Interviewer: The target is the ATP-cone from Caloramator: MKVIKKDGRVEEFYKDKIITSIENASDDVKEPLTMSDVENVVREVEKNLLNLNKKEVTTHEIRQVIIEVLKNFGFNDVAEAYKNFI

The starting antibody Fv, numbered sequentially along its heavy (H:) and light (L:) chains, is: VH: EVQLVESGGGLVQPGRSLRLSCTTSGFTSSDYRMSWFRQAPGKGLEWVGFIKNKMKGYTAEYAAFVKGRFTISRDDSRSIAYLQMTSLKPEDTAVYYCSRLDTDLLALEYWGQGTLVTVSS VL: DILMTQTPLSLSVTPGQPASISCKSSQSLENDLGLTLVYWYLQKPGQSPQLLIYEVSNRASGVPERFSGSGSGTDFTLKIRRVEAEDVGVYYCMQINKKTITFGQGTKVEIK

Predicted complex (target, then binder):
Amino acid sequence: MKVIKKDGRVEEFYKDKIITSIENASDDVKEPLTMSDVENVVREVEKNLLNLNKKEVTTHEIRQVIIEVLKNFGFNDVAEAYKNFI
Amino acid sequence: EVQLVESGGGLVQPGRSLRLSCTTSGFTSSDYRMSWFRQAPGKGLEWVGFIKNKMKGYTAEYAAFVKGRFTISRDDSRSIAYLQMTSLKPEDTAVYYCSRLDTDLLALEYWGQGTLVTVSS
Amino acid sequence: DILMTQTPLSLSVTPGQPASISCKSSQSLENDLGLTLVYWYLQKPGQSPQLLIYEVSNRASGVPERFSGSGSGTDFTLKIRRVEAEDVGVYYCMQINKKTITFGQGTKVEIK
Repeated sequence: MKVIKKDGRVEEFYKDKIITSIENASDDVKEPLTMSDVENVVREVEKNLLNLNKKEVTTHEIRQVIIEVLKNFGFNDVAEAYKNFI
Repeated sequence: EVQLVESGGGLVQPGRSLRLSCTTSGFTSSDYRMSWFRQAPGKGLEWVGFIKNKMKGYTAEYAAFVKGRFTISRDDSRSIAYLQMTSLKPEDTAVYYCSRLDTDLLALEYWGQGTLVTVSS
Repeated sequence: DILMTQTPLSLSVTPGQPASISCKSSQSLENDLGLTLVYWYLQKPGQSPQLLIYEVSNRASGVPERFSGSGSGTDFTLKIRRVEAEDVGVYYCMQINKKTITFGQGTKVEIK
């Protein structure tokens, strides 16, 4: 199980992973996200992860936040693609 | 309650064909990857292949030993996944299991009881 | 292809003593989402496989706390802090990726 810590290097590494994972899922749908959409989703994901108020956040928790943010933005097809990425 | 039940096993001669079924209930089958596994008597678990869900276009992947002899398919309207086996060999003798990949846990939590296939002259 | 190599292949344990099983993969198992999809299963005699641990270290529902999983990269470990008679069976590590699912060879655990 991987975790994100409030270490700048670790946080930046996982942010890049989060962006890439959303882009990969978005490329699987008919109406892919724009770069602006991805940036907005990632910003909201980071906000929600910080609001958990935890020193460490698990990869499972990150995955759940990403799915919920995508749904809340109305990107339901991308959310389903993300759930089924593997 | 999630359930998976394998059926269609039996005694078959080498070179013949057999189709196994995995009948499922308690979930929307089109949402899940379905996987087949086998276990030869006294041996370990071995992956046979899987078929992805509707979202991923029902594409399938197979273990190397399959070499085109087996085909996995599904009929989500009936909640059944199939393993079509052809050109059967004695080394295909095993208990065959199905399982689904849970999308929340990303895990194969539920397994059927298995169905025995015996390939012998 | 990914290989999962378990050691030991057989383990005889006095009740109440700890047990440890190693699983090594032929390559790193972290996927594009940053997940490491490594699992531990127990197959008791005459039964279907039972999930113990998912995603390296999470216990499945109903799994006793004496079971723990750990590891990263290519090295993964299942530990049983105090082995009980009901823990006998064959333990398998397993990985899932986009194209394959791979089991280790299994570790038979017996009570001596």

Designer: All structures and binding outcomes here are predictions, with no affinity measurements behind them.

Interviewer: What happens with H:Thr103Trp in CDR-H3 plus L:Gly34Leu in CDR-L1?

Designer: The mutant is predicted to bind worse than the starting design. The backbone of H:Thr103 hydrogen-bonds to target Arg63, while L:Gly34 grazes target Lys2, Lys17 and Thr59. With both enlarged, no reliable pose emerges, and this pair alone cannot show which is responsible.

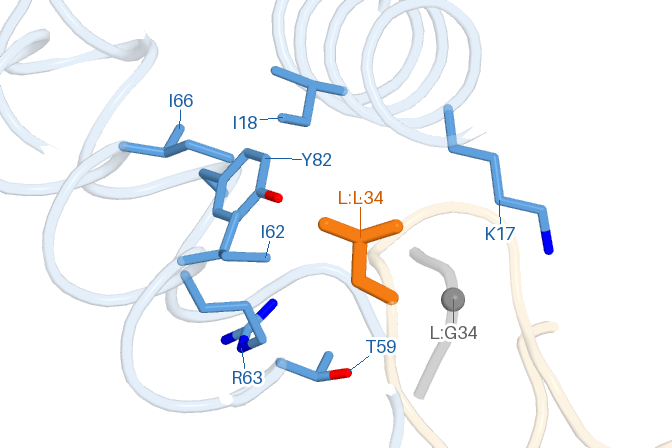
L:Gly34Leu near target Lys17, Ile18, Thr59 and Ile62, with the old residue gray, the new orange and the target blue. These views use one predicted model apiece and draw its polar contacts as dashes; a bond that most other predictions lack is treated as absent in the text.

Interviewer: And L:Asn58His, in CDR-L2?

Designer: The modelled interaction gets weaker. The asparagine only brushes target Met1, yet histidine leaves the placement uncertain. So faint a contact doesn't explain the loss.

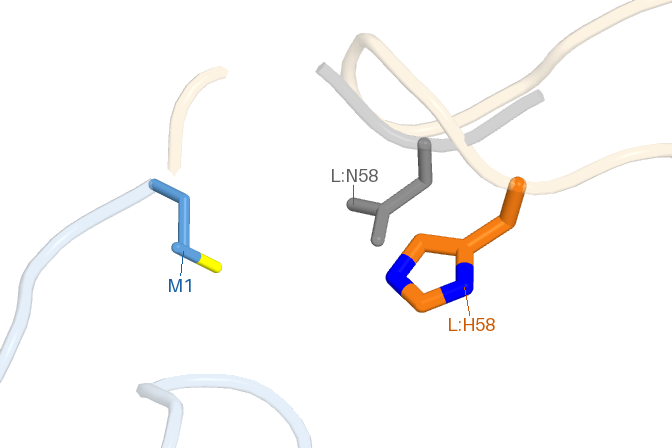
L:Asn58His beside target Met1.

Interviewer: What about L:Asp32Val, in CDR-L1?

Designer: It is predicted to bind worse. The aspartate rests against target Phe85, and the valine mutant has no dependable pose. A greasy side chain might seem to suit a phenylalanine neighbor, but the loop may need aspartate's polarity or shape.

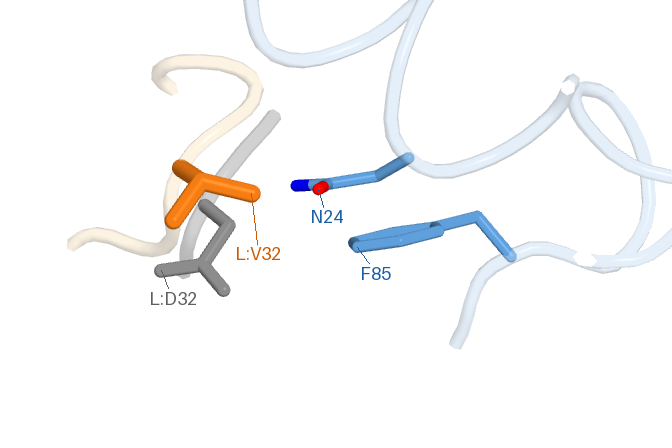
L:Asp32Val with target Asn24 and Phe85.

Interviewer: How does H:Thr103Trp do alone?

Designer: Predicted binding is weaker. Threonine's backbone bond to target Arg63 gives way to an uncertain pose, perhaps because the bulky indole doesn't fit. This mutation could account for the earlier pair's result, leaving the leucine's effect unknown.

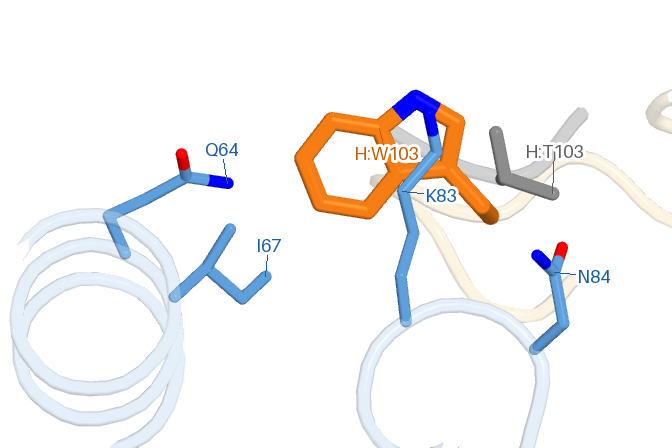
H:Thr103Trp near target Gln64, Ile67, Lys83 and Asn84.

Interviewer: What does L:Leu33Arg do in CDR-L1?

Designer: This mutant is predicted to bind better and becomes the running best. Leucine lies against target Ser21, Tyr82 and Phe85. Arginine keeps both aromatic contacts, trades Ser21 for Ala25, and hydrogen-bonds to the backbone of target Ala81 and Tyr82. Its long stem and polar tip probably suit this helix end, where carbonyls are available. Elsewhere, H:Asp104 gains a salt bridge to target Lys83, while H:Lys56 loses one to target Asp28.

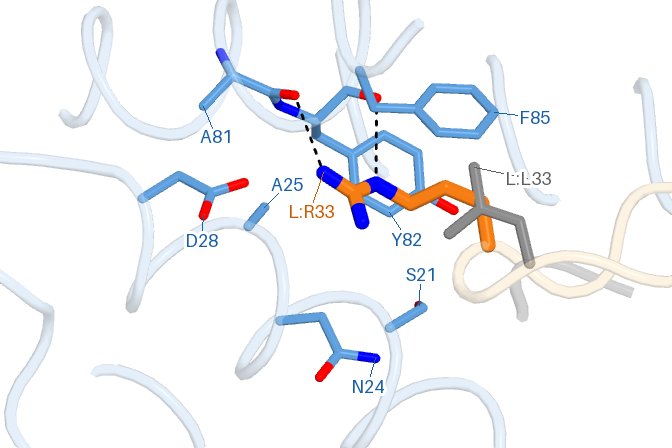
L:Leu33Arg among target Ser21, Ala25, Ala81, Tyr82 and Phe85.

Interviewer: On that background, what about L:Lys98Trp in CDR-L3?

Designer: The modelled interaction gets much weaker. Lysine lies along target Phe85 and Ile86, whereas tryptophan yields no trustworthy pose. A slim, flexible chain may fit beside the target's tail where a rigid ring cannot.

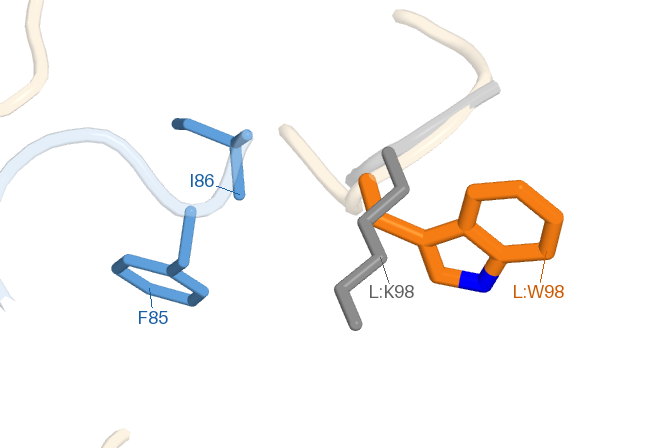
L:Lys98Trp, laid onto the earlier design's pose, with target Phe85 and Ile86.

Interviewer: And L:Asn58Trp?

Designer: Predicted binding is about the same, so the running best stands. Asparagine now has no steady contact, while tryptophan reaches target Thr58 and His60. Extra contact at this edge brings no evident benefit.

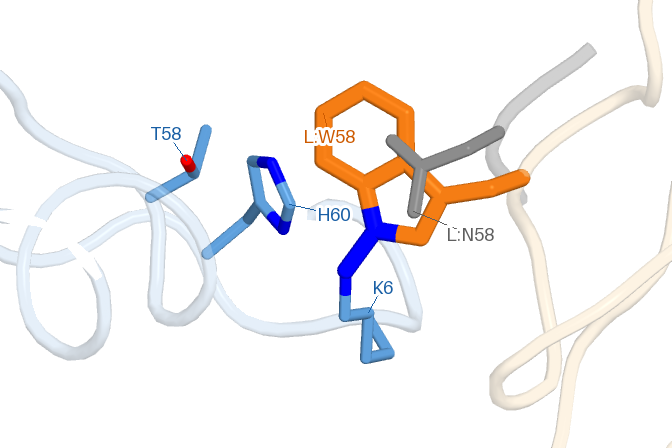
L:Asn58Trp with target Lys6, Thr58 and His60.

Interviewer: What comes of L:Asp32Trp with L:Val56Asp, in CDR-L2?

Designer: The pair is predicted to bind far worse. The backbone of L:Asp32 hydrogen-bonds to target Asn24, and L:Val56 has no stable partner. The mutant cannot be placed with confidence. I suspect position 32, given the valine result there, but neither mutation is isolated.

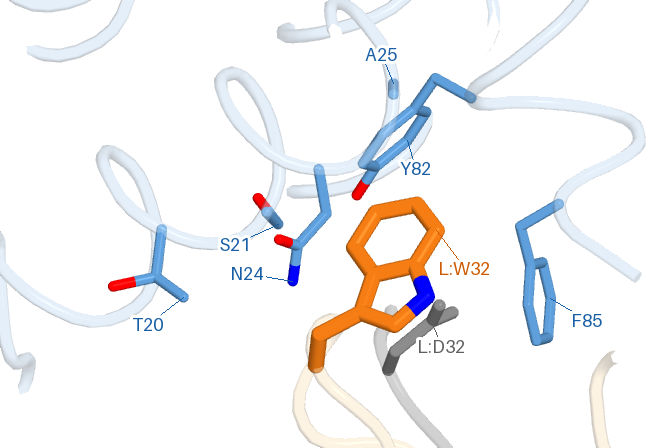
L:Asp32Trp near target Ser21, Asn24, Tyr82 and Phe85.

Interviewer: How about L:Gly34Phe?

Designer: The modelled interaction gets much stronger, making this the running best. Glycine scarcely reaches target Thr59, but phenylalanine nestles against target Lys17, Ile18, Thr59, Ile62 and Ile66. The ring appears to fill a largely hydrophobic pocket between helices. Hydrogen bonds also form from L:Asp32 to target Asn24, the L:Arg33 backbone to target Arg63, and H:Lys56 to the target Asn84 backbone, although H:Asn53 loses its bond to Asn84.

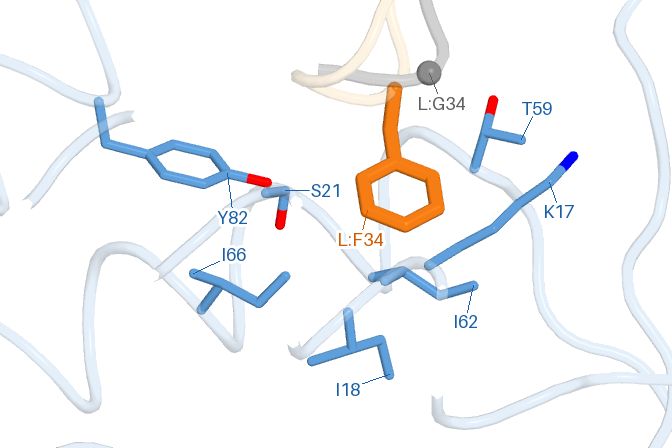
L:Gly34Phe among target Lys17, Ile18, Thr59, Ile62 and Ile66.

Interviewer: With phenylalanine in place, what does L:Glu30Lys do in CDR-L1?

Designer: It is predicted to bind worse. Neither residue holds a steady target contact here. Glutamate pairs with target Lys2 and Lys17 in the starting design, so a positive charge may be unwelcome nearby. L:Phe34 also loses target Ile66, despite some heavy-chain contacts being gained.

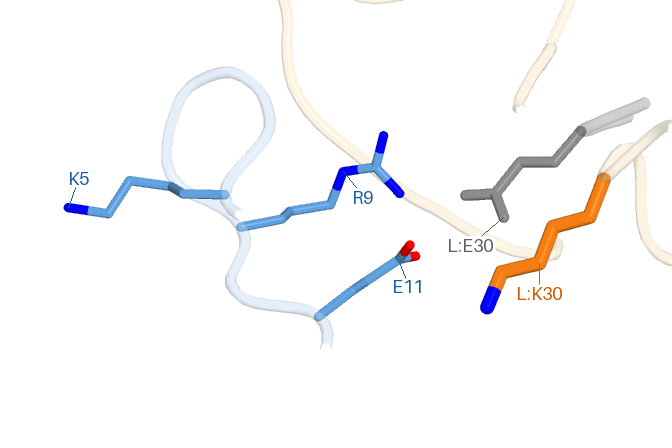
L:Glu30Lys near target Lys5, Arg9 and Glu11.

Interviewer: And H:Lys56Val, in CDR-H2?

Designer: The modelled interaction weakens. Lysine hydrogen-bonds to the backbone of target Asn84 and leans on Ile86, while valine touches only target Ala81. It lacks the reach and donor group that probably help hold the tail.

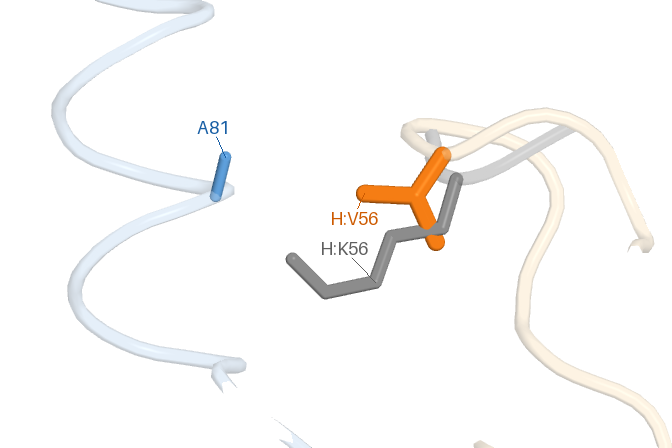
H:Lys56Val near target Ala81, with the old binder laid onto the new pose.

Interviewer: What about H:Asp104Asn in CDR-H3 together with L:Leu35Ile in CDR-L1?

Designer: This mutant is predicted to bind better and takes over as the running best. H:Asp104 has no steady contact by now, and asparagine just skims target Lys83. Isoleucine, like leucine, sits against target Arg63 and Phe85. Nearby, L:Glu30 gains a salt bridge to target Lys2, and both L:Phe34 and the L:Asp32 backbone engage target Ser21. CDR-L1 may be seated better, but neither mutation can be credited alone.

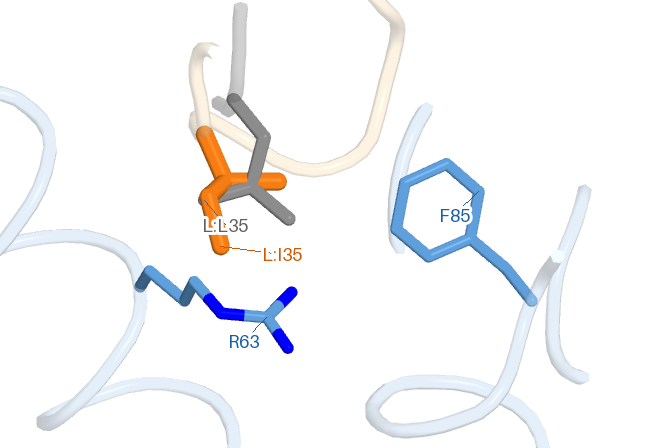
L:Leu35Ile with target Arg63 and Phe85.

Interviewer: From there, L:Ile35Ala?

Designer: Predicted binding gets worse. Alanine still touches target Arg63 and Phe85, but a methyl group presumably fills the space less well. A backbone hydrogen bond between framework L:Gly71 and target Met1 also disappears.

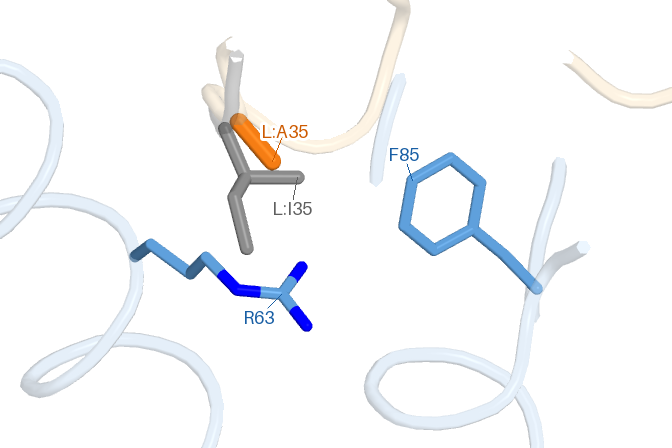
L:Ile35Ala with target Arg63 and Phe85.

Interviewer: And L:Ile35Val?

Designer: The modelled interaction is essentially unchanged, and isoleucine stays. Valine meets the same target residues, Arg63 and Phe85, suggesting that a modest branched side chain is enough.

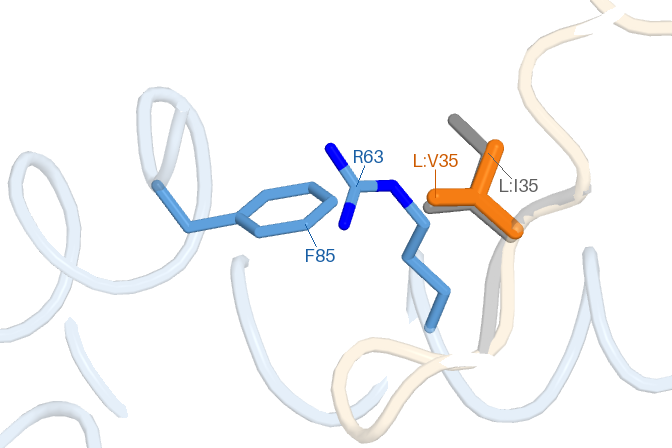
L:Ile35Val with target Arg63 and Phe85.

Interviewer: What happens with L:Arg33Val plus L:Glu55His, in CDR-L2?

Designer: Binding is predicted to be far worse. In the running best, L:Arg33 lies against target Ala25, Tyr82 and Phe85, forms a salt bridge with Asp28, and bonds through its backbone to Arg63. L:Glu55 hydrogen-bonds to target His60. The mutant has no convincing pose. Valine cannot supply that salt bridge, though the histidine may share the blame.

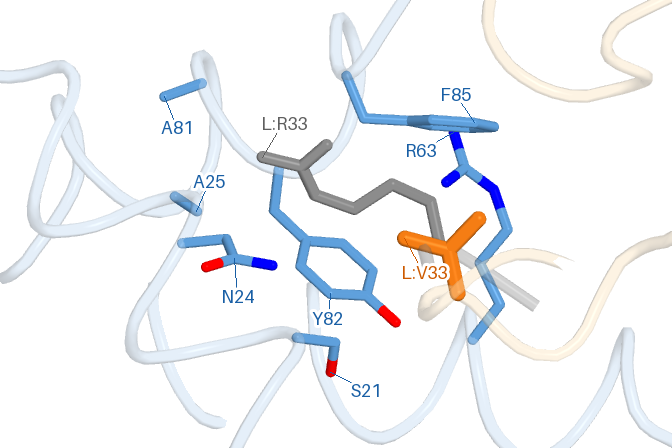
L:Arg33Val among target Ala25, Arg63, Tyr82 and Phe85.

Interviewer: How does L:Asp32Thr fare with L:Val56Ile?

Designer: The modelled interaction gets far weaker. Aspartate's hydrogen bonds to target Ser21 and Asn24 give way to glancing contacts from threonine. Position 56 goes from brushing target Met1 to resting on Lys6. L:Glu30 swaps target Lys2 for Lys5 and Arg9, L:Arg33 loses target Asp28, and L:Phe34 loses target Ser21. That suggests a shifted loop, though either mutation could contribute.

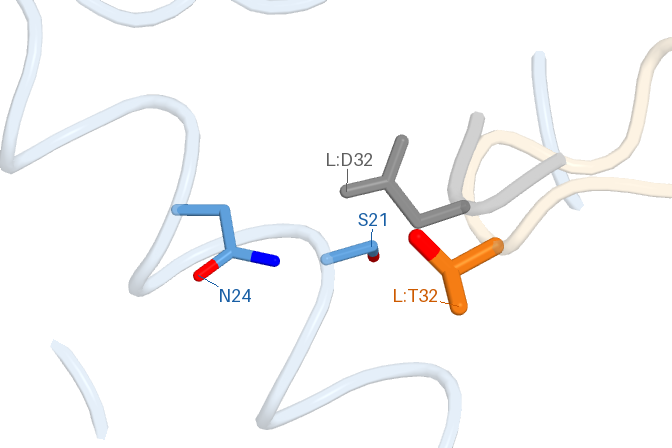
L:Asp32Thr with target Ser21 and Asn24.

Interviewer: And H:Arg33Tyr in CDR-H1 with L:Ile96Phe in CDR-L3?

Designer: The pair is predicted to bind worse. Both positions touch target Ile86 before and after, and tyrosine adds a hydrogen bond to its backbone. However, L:Leu37 loses Ile86, and L:Glu30 loses its salt bridge to target Lys2. Two rings may crowd the tail, but their effects can't be separated.

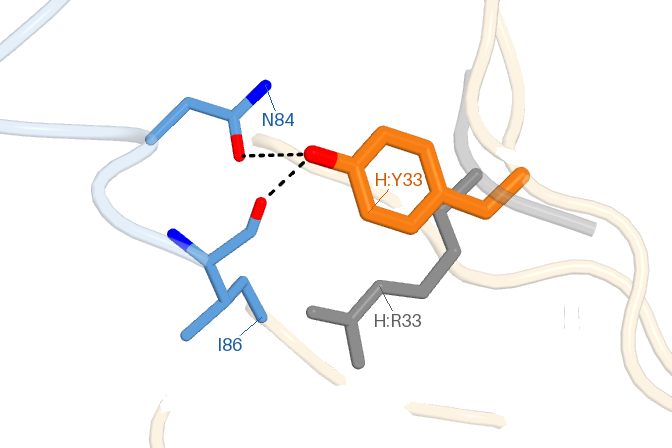
H:Arg33Tyr with target Asn84 and Ile86.

Interviewer: Which design comes out best overall?

Designer: The one carrying L:Leu33Arg, L:Gly34Phe, L:Leu35Ile and H:Asp104Asn. It has a confidently modelled interface and is predicted to bind far better than the start.

Its sequence is: VH: EVQLVESGGGLVQPGRSLRLSCTTSGFTSSDYRMSWFRQAPGKGLEWVGFIKNKMKGYTAEYAAFVKGRFTISRDDSRSIAYLQMTSLKPEDTAVYYCSRLDTNLLALEYWGQGTLVTVSS VL: DILMTQTPLSLSVTPGQPASISCKSSQSLENDRFITLVYWYLQKPGQSPQLLIYEVSNRASGVPERFSGSGSGTDFTLKIRRVEAEDVGVYYCMQINKKTITFGQGTKVEIK

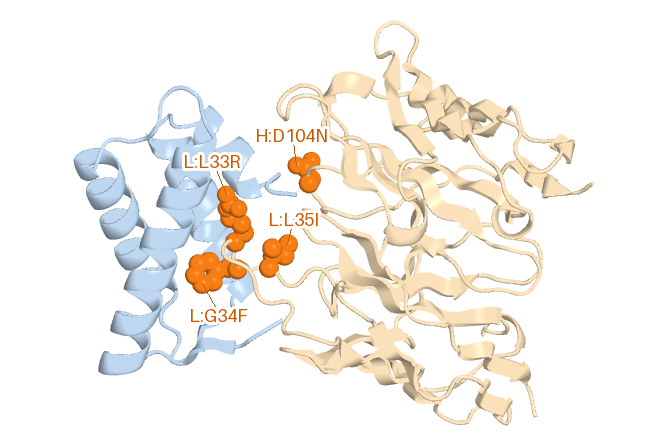
The final complex, with the target pale blue, the binder pale orange and side chains that differ from the start as orange spheres.

Interviewer: So what does this target want from a binder?

Designer: The predictions favor a CDR-L1 that grips the helices. That means phenylalanine at L:34 for the pocket around target Ile18, Ile62 and Ile66, and arginine at L:33 to cover target Tyr82 and Phe85 and reach Asp28. They also favor isoleucine or valine at L:35, aspartate at L:32 beside target Ser21 and Asn24, and glutamate at L:30 near target Lys2.

At the target's tail, they favor keeping lysines at H:56 and L:98, with H:Arg33, H:Leu101, L:Leu37 and L:Ile96 around Ile86. They argue against tryptophan at H:103 or L:98, paired aromatics at H:33 and L:96, lysine at L:30, alanine at L:35, and replacing L:Asp32. Added bulk helps most in the models where a pocket is there to receive it.